# A nanobody on the helical face of a MarR-type protein

The surface this nanobody covers is mostly helix, a mix of hydrophobic, polar and charged side chains from two separate stretches of the target chain. The target is an HTH marR-type domain-containing protein from Novosphingobium, and the sequence may represent just one domain.

Target: MPRDDLTFRRRSEISDLAFTLLGGRVAARDFLLGPVPDHACTVLEIATGSSIGQAQITSMLWKIAARRVRRYQ

Starting nanobody: QVQLQESGGGLVQAGGSLRLSCAGSGRSLSNFSVAWFRQAPGKEREFVSSINWDGSLKVYRDSVKGRFTIARDNAANAVYLQMNSLKPEDTAVYYCAARDKYTREFYWGQGTQVTVSS

Numbering runs sequentially along each chain and follows no antibody scheme. All structures here are models, and every effect on binding comes from computation, not experiment. Substitutions are always in the nanobody, and each variant is compared with its parent, the best design up to that point.

## The CDRs along the target's first stretch

The S33V+K101R variant, modelled in complex with the target, is seemingly a much stronger binder than the starting design. The starting nanobody cannot be placed reliably, so there are no old contacts to compare. Now V33 in CDR1 packs against target L17 and W62, while R101 in CDR3 only grazes target T20. Valine suits that hydrophobic surface better than serine, a plausible reason for the gain, though the two substitutions are not separated. Both are carried forward.

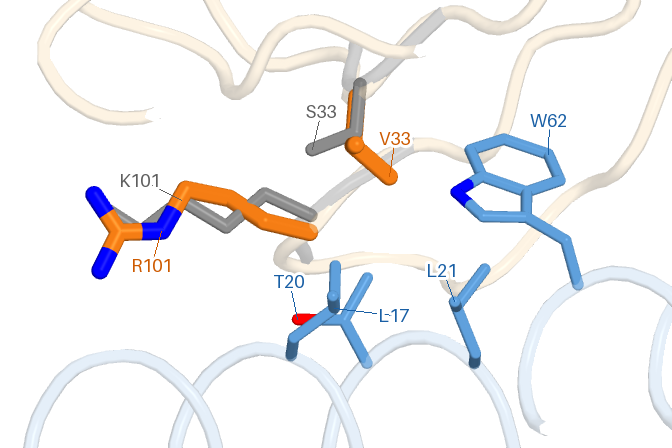
S33V+K101R near target L17, T20, L21 and W62, with old side chains in gray, new ones in orange and target residues in blue. These views use one predicted model apiece and draw its polar contacts as dashes; only those that persist from model to model count as bonds in the text.

Variant W53L+L57S gives a large predicted gain in affinity. In CDR2, W53 lies against target D16 and T20, whereas L53 makes no lasting contact. S57 keeps the leucine's packing against target E13 and adds a hydrogen bond, as suits a hydroxyl beside a carboxylate. Elsewhere, V33 reaches target T20, V59 reaches target Q54 and R101 reaches target F19, so shedding bulk may let the nanobody seat more closely. This variant becomes the parent.

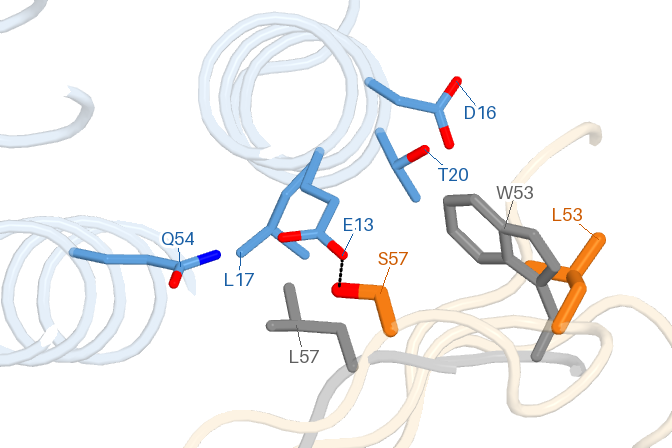
W53L+L57S with target E13, D16, L17, T20 and Q54.

Set R99K+E105G against the parent, and the predicted advantage goes to the variant. In CDR3, R99 hydrogen-bonds to the backbone of target T20 and packs against target L21. K99 does the same and also packs against target T20 and W62, perhaps because the slimmer lysine fits between them. Position 105 has no steady contact before or after, though glycine could alter the loop, and R104 loses its hold on target G23. Both substitutions stay in the parent.

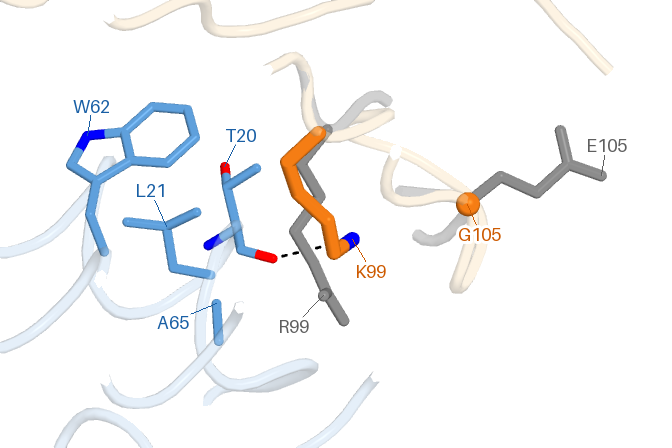
R99K+E105G with target T20, L21, W62 and A65.

## Around target W62 and along CDR2

V34L+A97M is expected to bind much more loosely than the parent. Position 34 in CDR1 only brushes target W62 as either valine or leucine, while M97 at the base of CDR3 packs against it more fully than alanine does. The contacts do not explain the loss, although larger side chains this close to the nanobody's core may disturb the loops. Neither is kept.

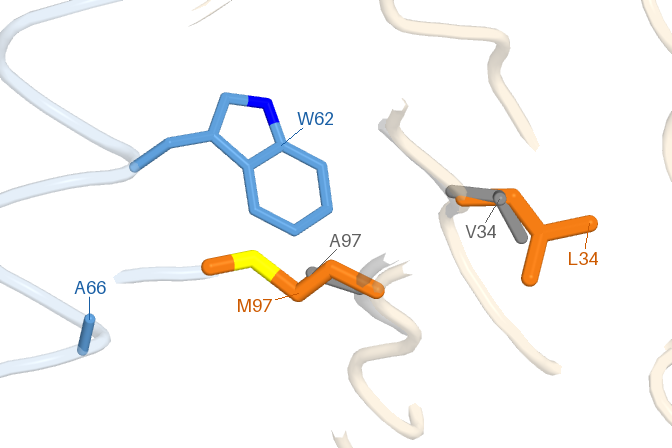
V34L+A97M with target W62 and A66.

Variant S56A+F106W, assessed against the target, shows a large loss in computed affinity. The backbone of S56 in CDR2 hydrogen-bonds to target R9, and A56 loses that contact. In CDR3, F106 lies on target W62, A65, A66 and V69. Tryptophan keeps these and adds target L21, but K99 comes off target W62, suggesting that the larger ring crowds its neighbor. Either substitution could be responsible, and the parent stands.

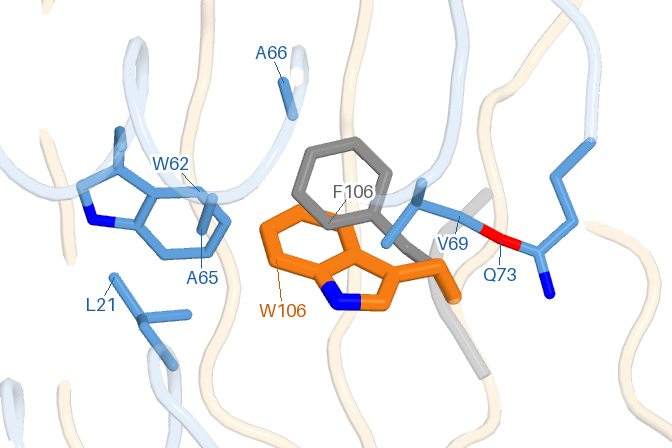
F106W with target L21, W62, A65, A66, V69 and Q73.

Taken as a pair, S57T+F106W appears to strongly disfavor binding in the model. T57 preserves serine's hydrogen bond and packing with target E13, and W106 again extends to target L21. The framework residue K65 loses its hydrogen bond to target S51. With so little changing at position 57, suspicion falls on the tryptophan, though threonine's extra methyl is not cleared. The pair is dropped.

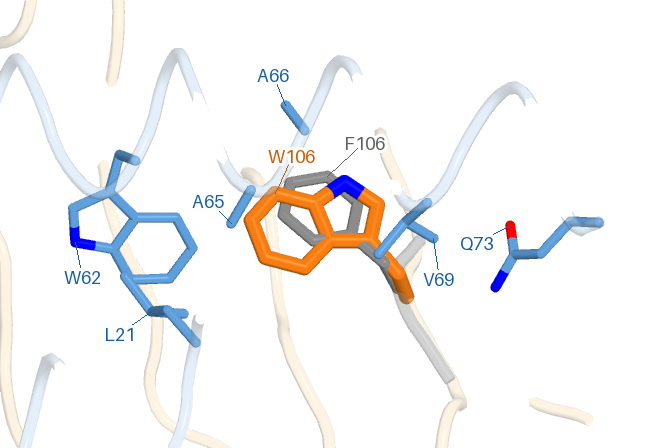
F106W with target L21, W62, A65, A66, V69 and Q73.

The modelled S57N+V59S variant is seemingly a weaker binder than the parent. N57 still touches target E13 but lacks serine's hydrogen bond. V59 in CDR2 spans target Q54, A55 and T58, whereas the smaller, polar serine reaches only T58. V33 also leaves target L17, and K65 leaves target S51. Thinner packing is a likely cause, and the parent is retained.

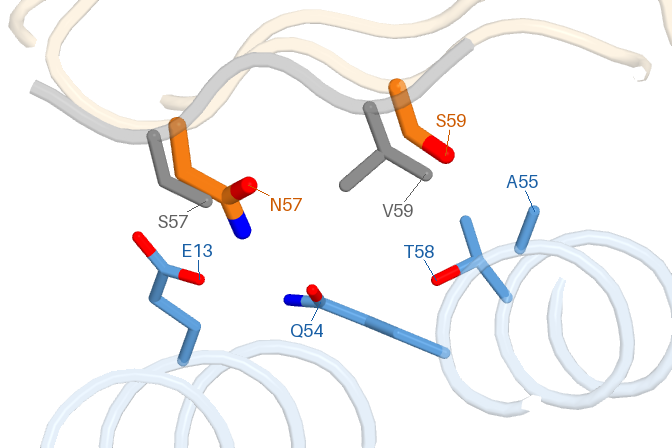
S57N+V59S with target E13, Q54, A55 and T58.

## CDR3 and its neighbors across both stretches

Variant R101E+F106A brings a large predicted loss of affinity. In the parent, R101 packs against target F19 and T20 and hydrogen-bonds to T20, but glutamate only skims those residues and target G23. Alanine likewise leaves faint contact with target A65 and A66 where phenylalanine covers a whole hydrophobic patch. K99 trades target T20 for A65, and K65 loses target S51. Both shortened side chains probably contribute, and neither is adopted.

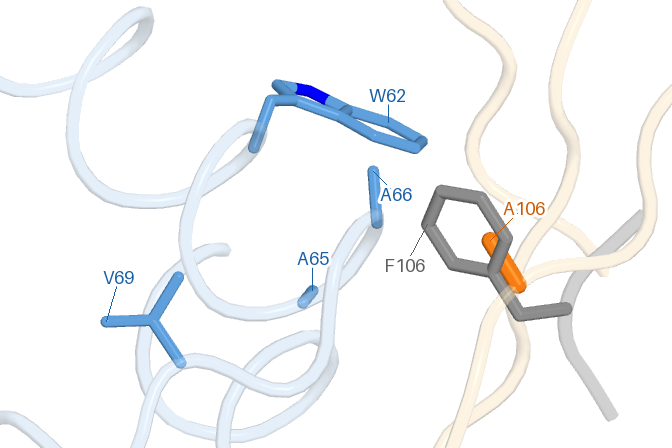
F106A with target W62, A65, A66 and V69.

Between S56Y+F106W and the parent, the prediction favors the parent by a wide margin. Y56 loses the backbone hydrogen bond to target R9, and its ring finds no steady partner. W106 once more adds target L21, while K99 stops packing against target T20 and W62. This again fits crowding within CDR3, compounded by the loss in CDR2. The parent is unchanged.

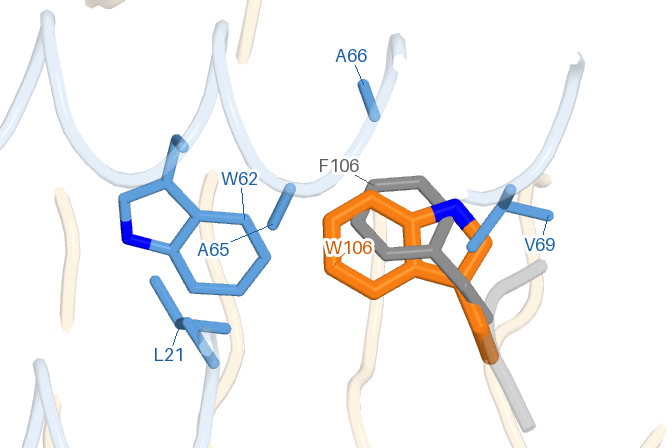
F106W with target L21, W62, A65, A66 and V69.

V33I+S57A is probably indistinguishable from the parent in predicted binding. I33 keeps target T20 and W62 and exchanges L17 for L21, while K99 loses its packing on target T20. A57 still rests against target E13 without the hydrogen bond. That bond therefore seems dispensable, unless isoleucine makes up for it. With nothing gained, V33 and S57 remain.

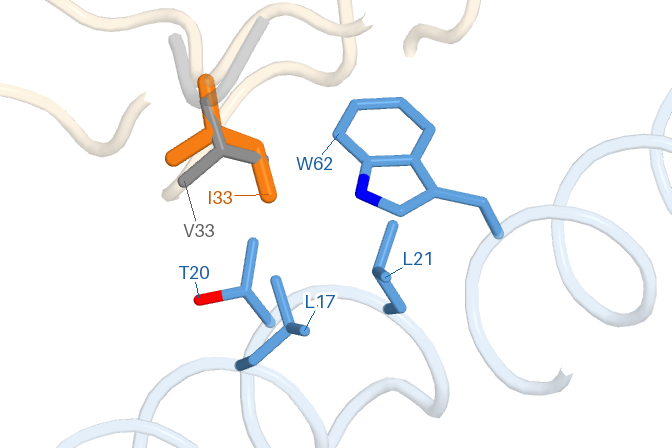
V33I with target L17, T20, L21 and W62.

Variant K99E+R101E, evaluated against the target, suffers a large drop in computed affinity. E99 forms a salt bridge with target R68 and still touches L21, but gives up lysine's contacts with target T20 and W62. E101 keeps only packing on target T20, losing F19 and the hydrogen bond. R104 picks up target T20, G23 and R68, while V33 loses target L17. The new contacts apparently cannot replace what the long basic side chains provide, and the variant is set aside.

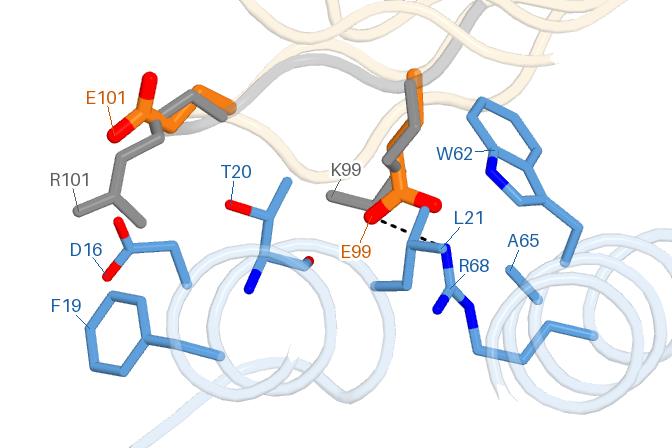
K99E+R101E with target D16, F19, T20, L21, W62, A65 and R68.

Together, V34Y+F106W appears to weigh heavily against predicted binding. Y34, like valine, hardly meets target W62. W106 gains target L21 but here loses A66, while K99 comes off target W62 and V33 off target L17. Tryptophan at 106 has now accompanied a large loss with several different partners, which implicates it without isolating it. The parent keeps V34 and F106.

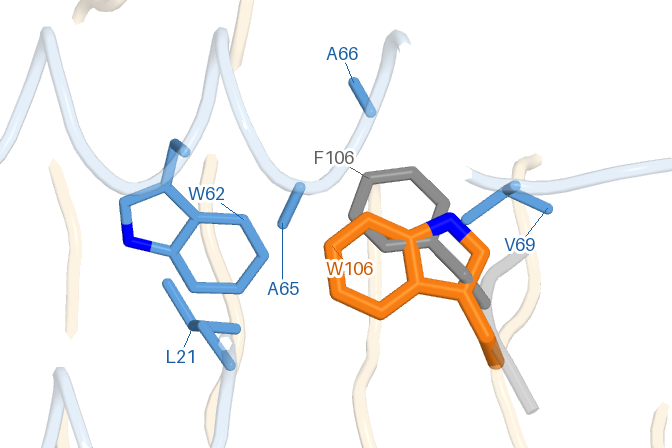
F106W with target L21, W62, A65, A66 and V69.

## The edges near target R9, T20 and Q54

In the modelled complex, S56D+K99T is seemingly a far weaker binder. D56 only grazes target R9 and E13, and the backbone hydrogen bond goes without a salt bridge replacing it. T99 retains target L21 and W62 but seems too short to reach the T20 backbone as lysine does. V33 loses target L17 and T20, and R101 loses its hydrogen bond to that threonine, although R104 gains target G23. Neither substitution goes forward.

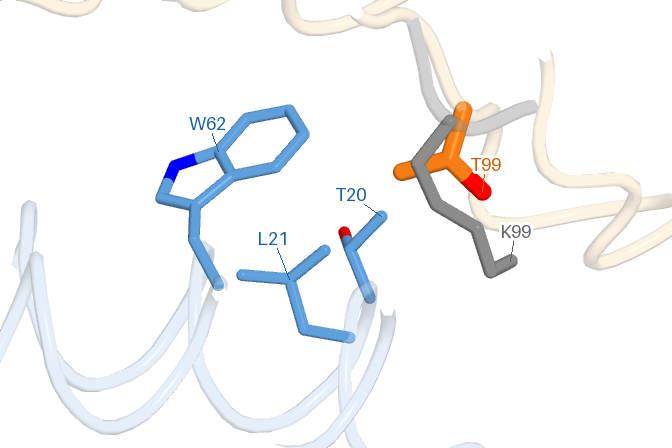
K99T with target T20, L21 and W62.

Variant S56W+R101F yields a large predicted affinity loss. W56 makes no stable contact, so the link to target R9 is gone again. F101 packs against target F19 and T20 as arginine does, but cannot hydrogen-bond. Aromatic bulk seems a poor exchange for these polar contacts, though position 56 alone might account for the result. The parent stays.

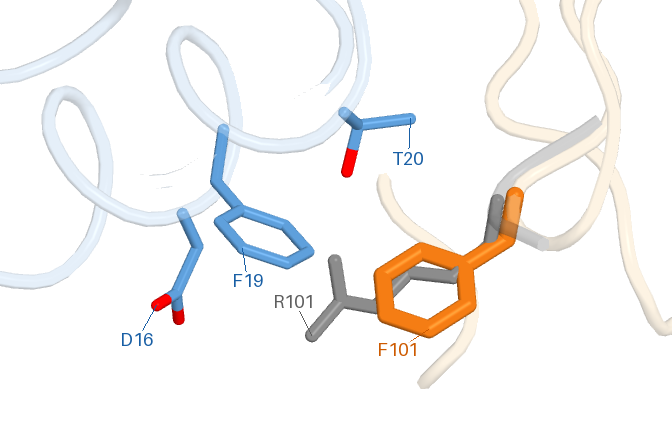
R101F with target D16, F19 and T20.

Comparing S56E+V59H with the parent, the computed advantage lies heavily with the parent. E56 does not engage target R9 despite their opposite charges. H59 keeps target Q54 and T58 but loses valine's contact with A55, and K65 loses target S51. Because every replacement for S56 loses a bond made by the backbone, serine may be holding the local loop shape. This pair is also discarded.

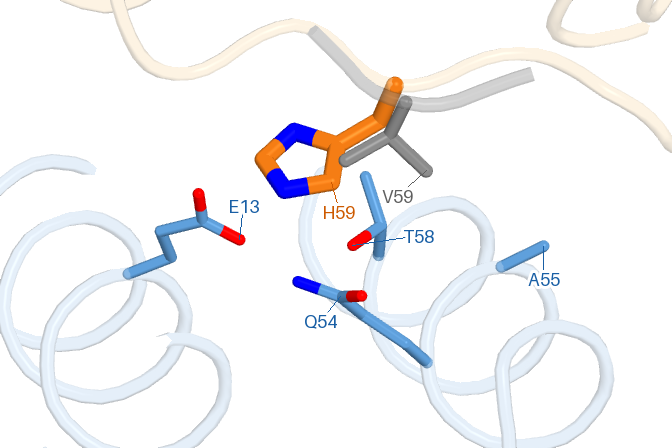
V59H with target E13, Q54, A55 and T58.

S57Q+F106E is expected to bind far more loosely than the parent. The variant has no reliable docked position, so nothing can be said about what replaces the contacts of S57 with target E13 or of F106 with the hydrophobic patch. Putting a carboxylate on that patch is a plausible cause, though the longer glutamine may also contribute. Neither is taken up.

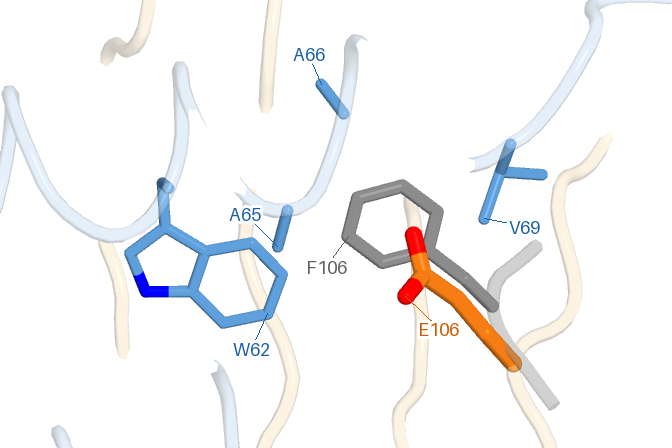
F106E with target W62, A65, A66 and V69.

## The whole interface

The best design overall carries S33V+W53L+L57S+R99K+K101R+E105G. It is predicted to bind far better than the starting nanobody, and its interface is modelled with confidence.

Final nanobody: QVQLQESGGGLVQAGGSLRLSCAGSGRSLSNFVVAWFRQAPGKEREFVSSINLDGSSKVYRDSVKGRFTIARDNAANAVYLQMNSLKPEDTAVYYCAAKDRYTRGFYWGQGTQVTVSS

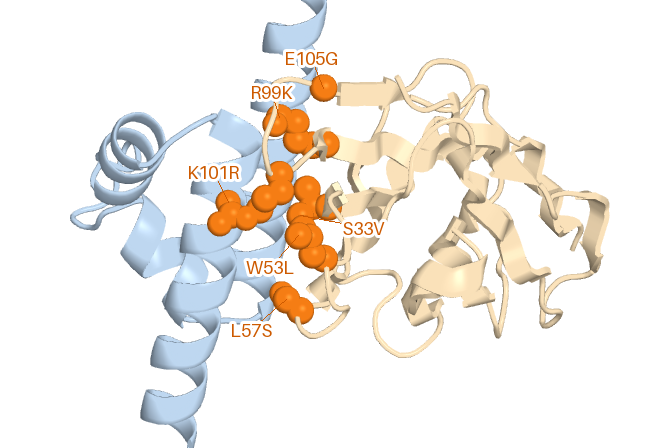
The final complex, with the target in pale blue, the nanobody in pale orange and side chains that differ from the start as orange spheres.

Because the substitutions come in pairs, preferences at single positions are inferences. The predictions favor a binder that surrounds target W62, here with V33, A35, F37, F47, S50, K99 and F106. Position 33 suits a branched hydrophobic residue, valine or apparently isoleucine. Position 106 does best with phenylalanine across target W62, A65, A66 and V69. Around target T20, the models prefer long basic side chains that both pack and hydrogen-bond, lysine at 99 and arginine at 101.

In CDR2, the predictions favor serine at 56 with its backbone bonded to target R9, a small residue such as serine or alanine at 57 beside target E13, and valine at 59 against target Q54, A55 and T58. They argue against acidic residues at 99, 101 and 106, tryptophan or alanine at 106, any of the tested replacements at 56, and added bulk at 34 and 97. An extra contact is not enough on this surface, since variants that reach further or add a salt bridge can still bind much worse in the models.